# Fitting a minibinder to a cyanovirin-N domain

How can a binder cover exposed hydrophobic side chains while also satisfying the charges around them? This site on a cyanovirin-N domain-containing protein from Cyanophyceae poses that problem, with a methionine and an isoleucine lying among acidic and basic residues.

Target sequence: MGSSYQYTCENISIHGDVISATCQRRDGSWNETSLSLRGIENIDGILEVTDPYARSSFQLSATNISIDGDVLSATCRRMDGLWNESSLVLNGIENIDGNLEYTGSP

Starting binder sequence: QQNQQQRQQQIRQAQQRLRRLHRRMQRTRQNPGATEADYRRAIREFNRALDGDDDIGYEAYMQMAAAERQRIFEAYMAMRARLRELKAERARQ

Folding the sequences together gives this model.
């Protein structure tokens, strides 16, 4: 599964649950765009998507949040107070004419 | 002094909310008609109560007795396990 935006976007970064990038349009020009990640939660130290229609909440109990291509990584708090390194492949994010968008994928 | 009393009141309120959400999780688990959406909602509301509001929820959880924390943790993990099963069943259809 996964995403495709990373092949036509540059300067991909993340702050909280918002990814930002400079993405190429169909005409070759570049556009600054951002996208709030959907439905990602910290489940006892593990990044998981529970409800893709909801706002993410993992950022409220995670640190060292980073992105590499379509892989989100973070240090997530476990319910026992210890911390776990977790990674999650981001699904369904595409560059649509210079804009980061979720595509509907059943 | 006043901030400390306000914080403790917030913690007590957060504990009451976490207990209500724990009961909701248990009711969902005991309901054979509960849908994938019911599980998602119950889990999401618990997560947001635990992780939100400047760690008040997390502090409230940690101030509960260990036995209560264990019961809540077990219910939560069982909810997650059932949600994964429901998602897998849907994907096979």
């Amino acid at each position: 599964m996964g995403s495709s935006y990373q092949y036509t976007c540059e300067n991909i970064s993340i702050h909280g649950d918002v990814i930002s990038a400079t993405c190429q349009r169909r005409d070759g020009s570049w556009n600054e765009t951002s996208l709030s990640l959907r439905g990602i939660e910290n489940i006892d130290g593990i990044l998981e998507v529970t409800d893709p229609y909801a706002r993410s909440s993992f950022q409220l109990s995670a640190t060292n949040i980073s992105i590499d291509g379509d892989v989100l990584s973070a240090t997530c708090r476990r319910m026992d107070g210890l911390w776990n390194e977790s990674s999650l492949v981001l699904n369904g994010i595409e560059n649509i004419d210079g804009n980061l968008e979720y595509t509907g994928s059943p | 002094q006043q901030n400390q009393q306000q914080r403790q009141q917030q913690i007590r309120q957060a504990q009451q909310r976490l207990r209500r959400l724990h009961r909701r999780m248990q009711r969902t688990r005991q309901n054979p008609g509960a849908t994938e959406a019911d599980y998602r909602r119950a889990i999401r509301e618990f997560n947001r109560a635990l992780d939100g509001d400047d760690d008040i929820g997390y502090e409230a959880y940690m101030q509960m007795a260990a036995a209560e924390r264990q019961r809540i943790f077990e219910a939560y993990m069982a909810m997650r396990a059932r949600l994964r099963e429901l998602k897998a069943e849907r994907a096979r259809q």

The 93-residue minibinder faces the target with helices 2, 3 and 4 and one loop. Each variant is built from and compared with the best design so far, called the template. All structures and binding outcomes here are a model's predictions, not measurements.

## The central patch and its charged rim

What happens with Y58T, which puts a small, branched residue in binder helix 3?

Result: The variant comes out far behind in the prediction. Binder Y58 lies against target R77 and M79 and hydrogen-bonds to the backbone of target G81. Threonine probably cannot span that surface, though the variant has no reliable modelled placement to confirm this.

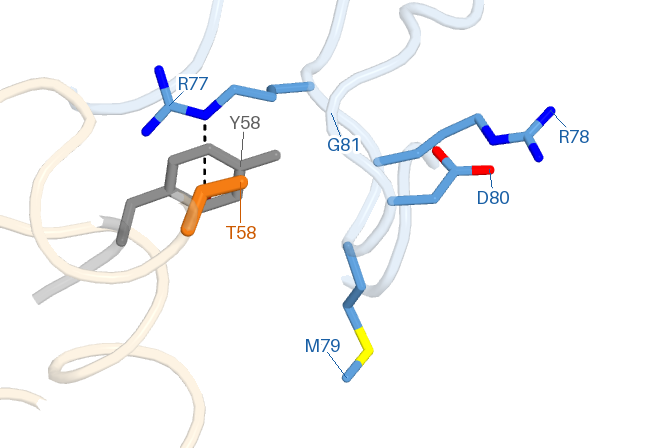
Binder Y58T near target R77, M79 and G81, with the old side chain gray, the new one orange and target residues blue. These views use one predicted model apiece and draw its polar contacts as dashes; a bond that most other predictions lack is treated as absent in the text.

Does lengthening an acid in binder helix 2, with D51E, make a difference?

Result: The change is predicted to be harmful. Binder D51 hydrogen-bonds to target S61 and forms a salt bridge with target R77. Glutamate's position is uncertain, but it keeps the charge, which suggests that reach matters.

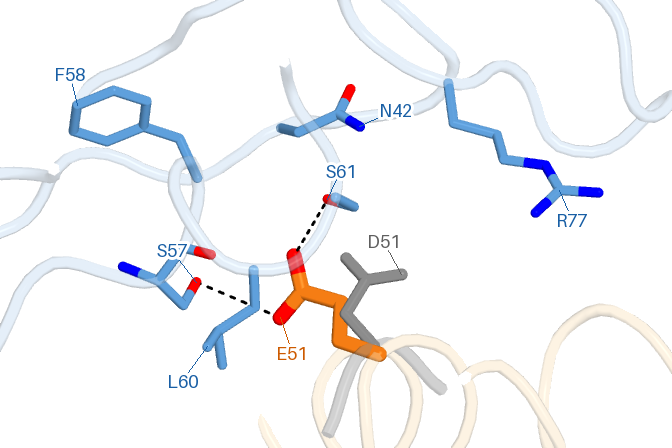
Binder D51E near target L60, S61 and R77.

What about the compact, nonpolar alternative D51V?

Result: This variant falls behind in the prediction. Valine's side chain can form neither the hydrogen bond to target S61 nor the salt bridge to R77. That is a likely cause, although the modelled complex is too uncertain to inspect.

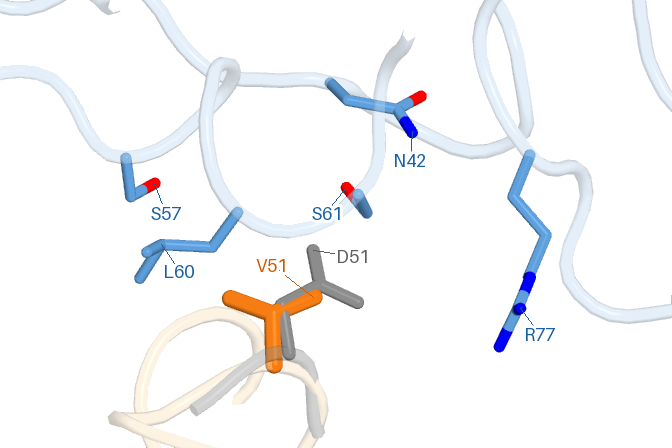
Binder D51V beside target S61 and R77.

How does trimming binder helix 4 with R84A affect the design?

Result: The prediction counts it as harmful. Binder R84 pairs with target E48, and alanine has no charge to offer. No dependable arrangement emerges, so blaming the missing salt bridge is an inference.

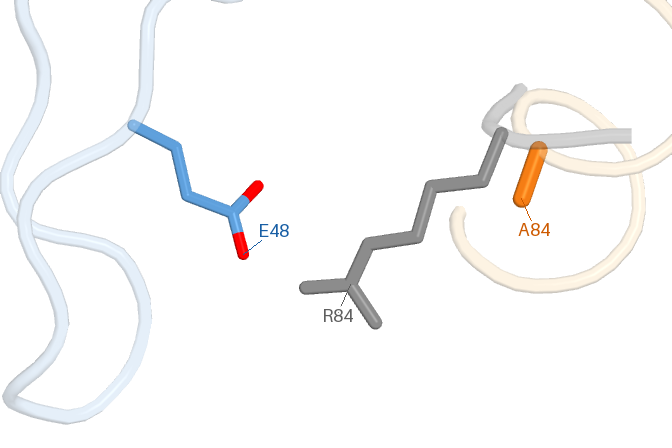
Binder R84A with target E48.

What does a new positive charge in the same helix, M77K, do?

Result: It is predicted to be harmful. Binder M77 only grazes target D44. Lysine might seem a natural partner for that acid, but its position is unresolved, and the contacts do not explain the loss.

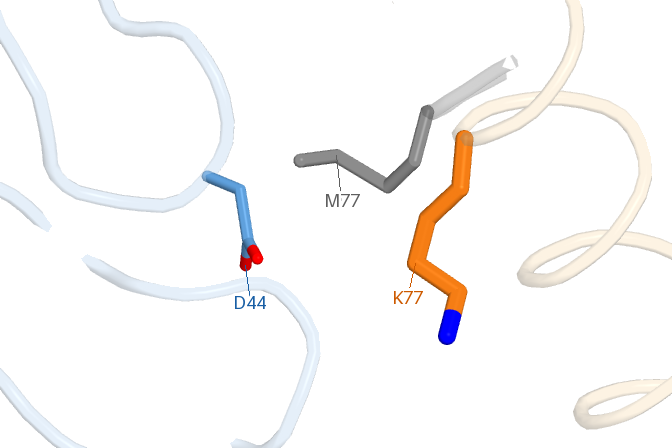
Binder M77K with target D44.

How does an acid fare in binder helix 3, with Y58E?

Result: The prediction puts it far behind. Glutamate could in principle pair with target R77, but the model finds no convincing fit. Losing the ring that covers target R77 and M79 plausibly outweighs any attraction.

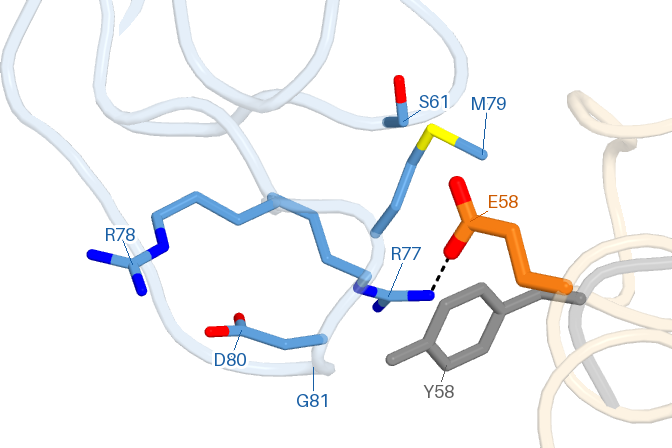
Binder Y58E near target R77, M79 and D80.

What if binder helix 2 exchanges a charge and a ring, through R40F and F46R?

Result: Together they are predicted to be very harmful. Binder R40 rests on target T50 and forms a salt bridge with target D51, while binder F46 touches target M79. The exchange probably mismatches both surfaces, but the new geometry is uncertain and neither change is tested alone.

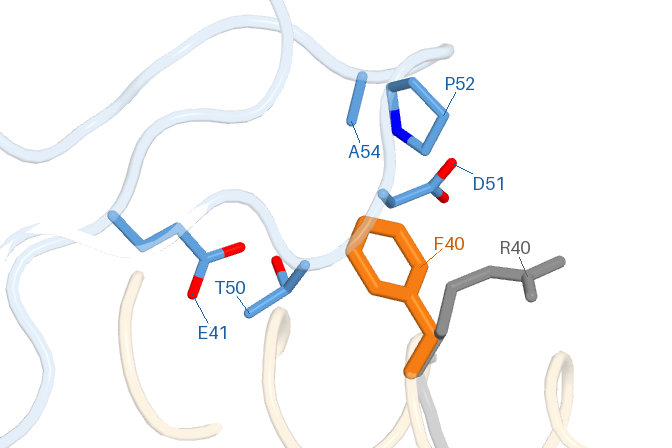
Binder R40F, laid onto the template's pose, near target T50, D51 and P52.

What follows from placing two serines in the binder, D51S and Y58S?

Result: The pair comes out behind in the prediction. Serine offers neither the charge that meets target R77 nor the ring that covers target M79. Without a trustworthy complex, it is unclear why the setback is smaller than with Y58T.

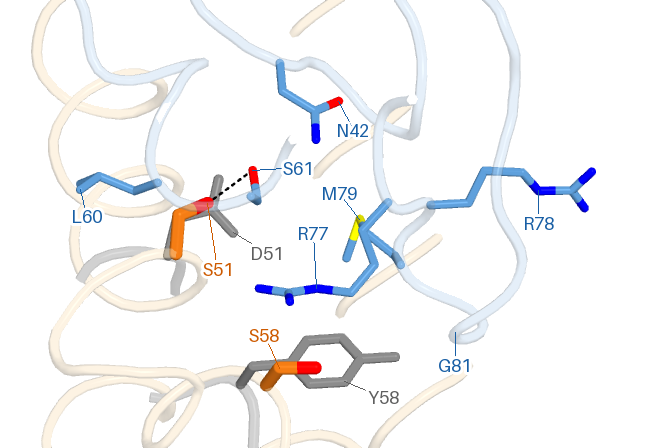
Binder D51S and Y58S near target S61, R77 and M79.

How does a larger aromatic side chain, Y58W, compare?

Result: It lands far behind in the prediction. Tryptophan cannot be placed with confidence, but its double ring may fit poorly where tyrosine meets target R77, M79 and G81. Aromatic character alone appears insufficient.

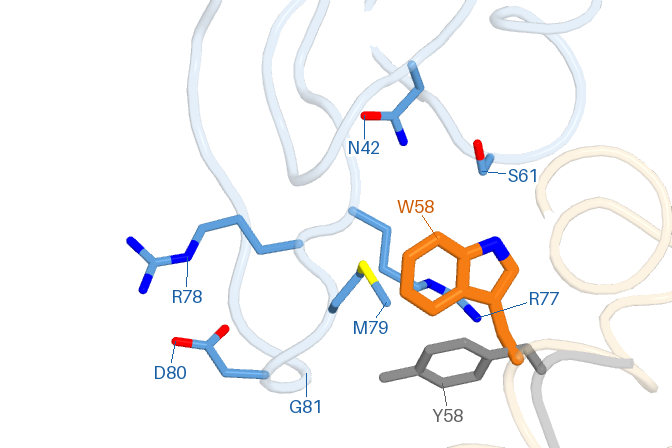
Binder Y58W beside target R77, M79 and G81.

## Polar contacts from helix 2 and the loop

What is the effect of N47R in binder helix 2?

Result: The change is predicted to be harmful. Binder N47 hydrogen-bonds to target E41. Arginine could complement that acid, yet this variant yields no reliable arrangement, leaving the loss unexplained.

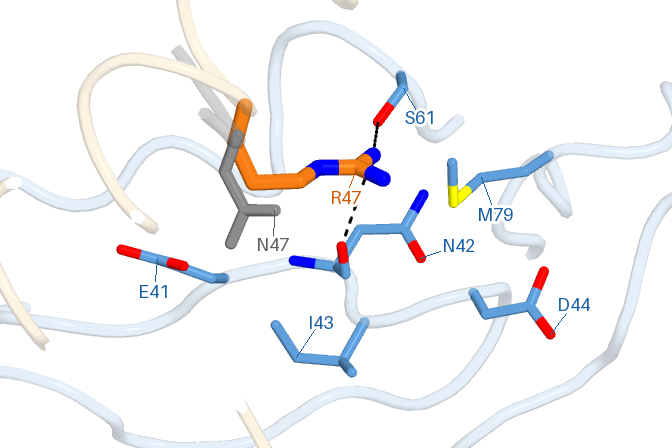
Binder N47R near target E41, N42 and S61.

And what of D55K, which reverses a charge in the binder's loop?

Result: The variant trails far behind in the prediction. Binder D55 joins binder D51 in pairing with target R77. Lysine's location is uncertain, but it would presumably turn attraction into repulsion. The starting design is still the template.

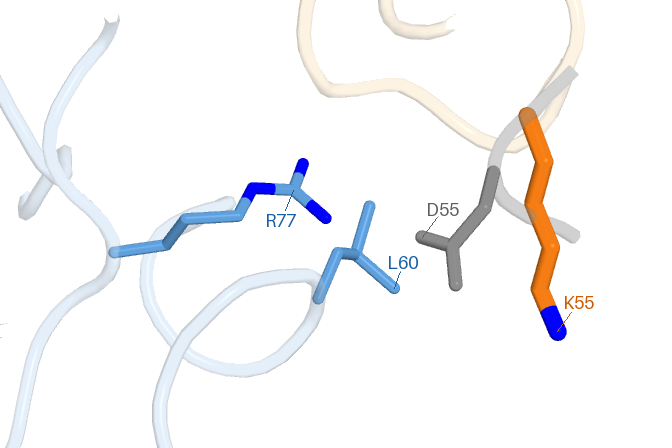
Binder D55K with target L60 and R77.

## Around target M79 and I43

What does removing a hydroxyl group with Y58F do?

Result: The variant comes out ahead in the prediction and becomes the template. Binder F58 keeps the contacts with target R77 and M79 and rests against G81 without the hydrogen bond. Binder M62 also gains contact with target D80. Given the other replacements here, a six-membered ring seems to be what fits, and the hydroxyl is dispensable.

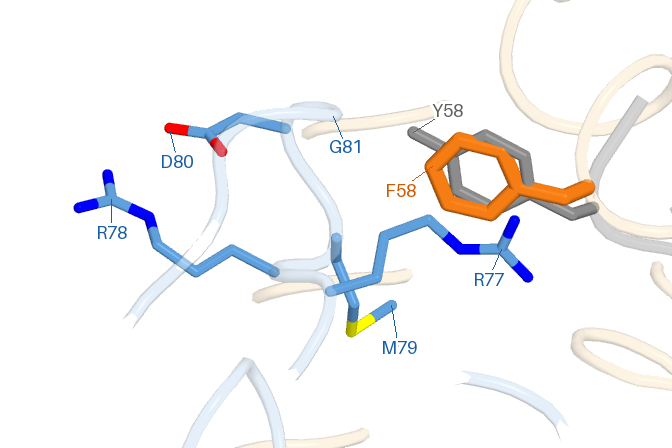
Binder Y58F near target R77, M79, D80 and G81.

How does this template respond to R80A in binder helix 4?

Result: The change is predicted to be helpful and is carried forward. Binder R80 lies against target I43 and pairs with target E48, whereas alanine only brushes I43. Binder M77 now settles against target D44. Removing bulk may let the helix sit better, while binder R84 still serves E48.

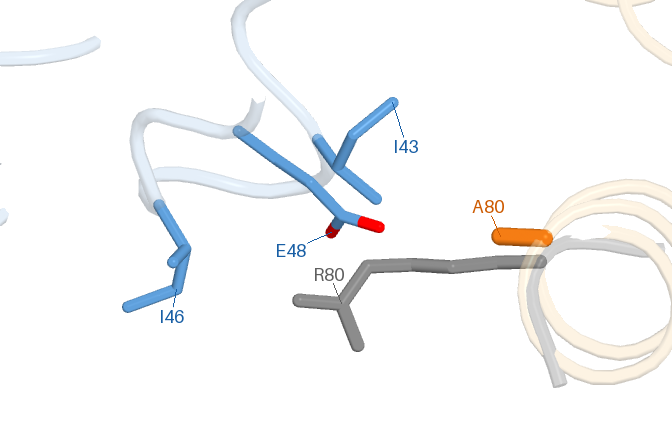
Binder R80A near target I43, I46 and E48.

What happens when N47R in binder helix 2 is combined with Y76M in helix 4?

Result: The pair moves ahead in the prediction, and both changes enter the template. Binder R47 trades the hydrogen bond with target E41 for bonds to target S61 and the backbone of N42, also lying against N42. Binder M76 keeps tyrosine's contact with target M79 but not I43. Elsewhere, binder R40 gains target Y53, and binder F46 leaves target M79. N47R alone is predicted to harm the starting design, so context may matter, but neither change can claim the credit.

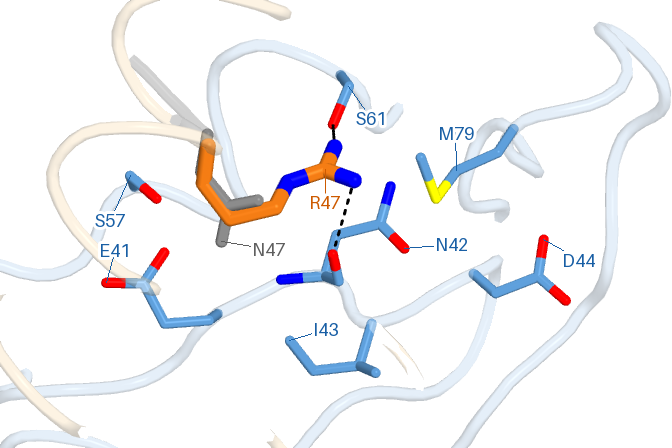
Binder N47R among target E41, N42, I43 and S61.

## The target's loops

What comes of two polar replacements in binder helix 3, Y61Q and M62K?

Result: They are predicted to be very harmful. Binder Y61 presses against target M79, whereas glutamine hydrogen-bonds to its backbone. Binder K62 loses methionine's contact with target D80 and finds no steady partner. Binder F46 regains target M79, while binder R47 stops lying against target N42. Lost packing is a plausible cause, though the two changes cannot be separated.

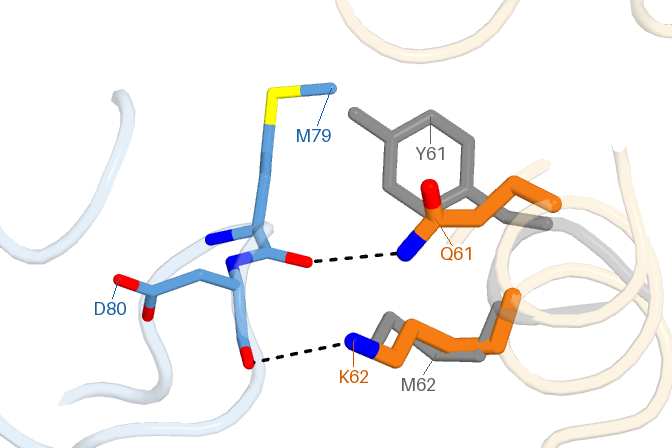
Binder Y61Q and M62K with target M79 and D80.

How do the binder changes R40K and F58E fare together?

Result: The prediction leaves them far behind. Binder K40 still touches target T50 and D51 but loses the salt bridge and the contact with Y53. Binder E58 pairs with target R77 and gives up M79 and G81. Meanwhile, binder D51 and D55 lose their salt bridges to R77, and binder L50 leaves M79. The new acid may compete with the existing ones, although R40K could share the blame.

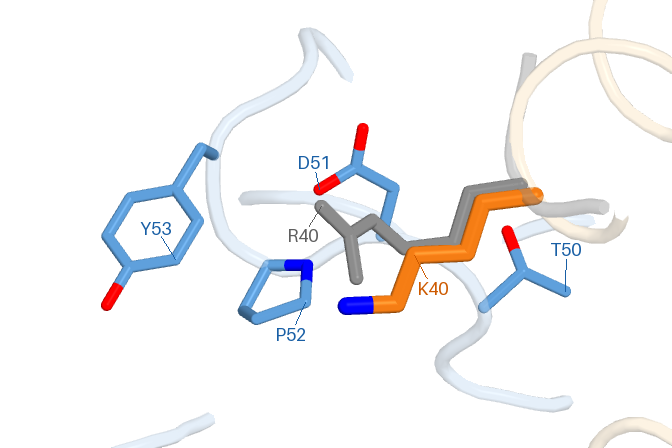
Binder R40K near target T50, D51 and Y53.

What if a flexible nonpolar chain replaces a ring in binder helix 3, with Y61M?

Result: The change is predicted to be harmful, so the template stays. Binder M61 touches target M79 as tyrosine does, but binder L50 and F58 both lose contact with it. The ring may help organize its neighbours around that methionine.

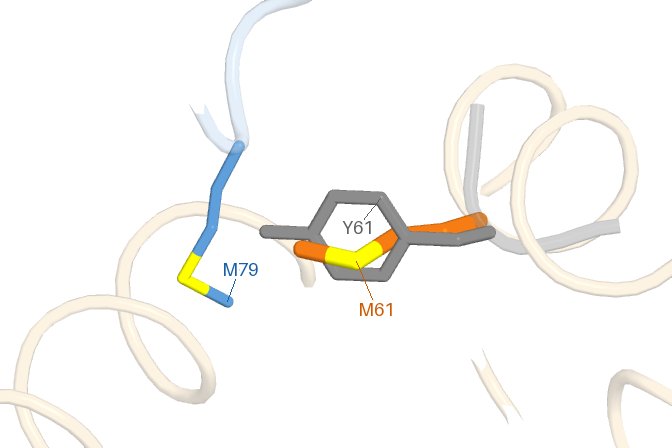
Binder Y61M with target M79.

## The whole interface

The best design carries N47R, Y58F, Y76M and R80A. It comes out far ahead of the start in the prediction, with a confidently modelled interface.

Final binder sequence: QQNQQQRQQQIRQAQQRLRRLHRRMQRTRQNPGATEADYRRAIREFRRALDGDDDIGFEAYMQMAAAERQRIFEAMMAMAARLRELKAERARQ

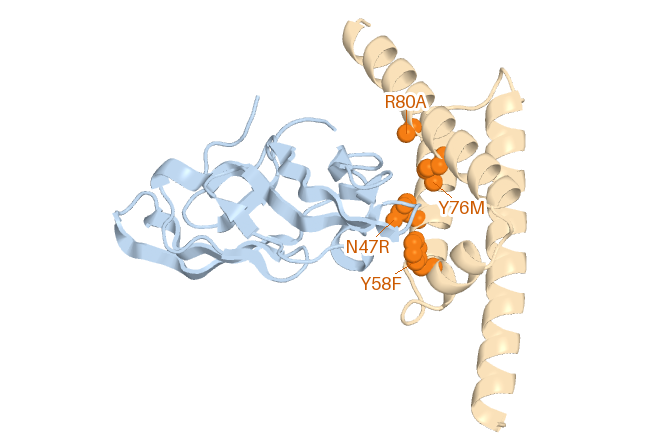
The final complex, with the target pale blue, the binder pale orange and side chains that differ from the start as orange spheres.

The predictions favor a hydrophobic enclosure for target M79, built from binder L50, F58, Y61, F73 and M76. Phenylalanine does best of the residues tried at binder position 58, and tyrosine at 61. Beside this patch, they favor short acids at binder positions 51 and 55, facing target R77.

Around the rim, the favored design pairs binder R40 and R44 with target D51, and binder R84 with target E48. Alanine is preferred to arginine at binder position 80, near target I43. Binder R47 reaches target N42 and S61, but is supported only alongside the other retained changes.

The predictions argue against small, charged or oversized residues at binder position 58, and against disturbing the acids around target R77. They also caution against adding a charge merely because its opposite lies nearby: designs with methionine at binder positions 62 and 77, next to target D80 and D44, fare better than the variants carrying lysine there.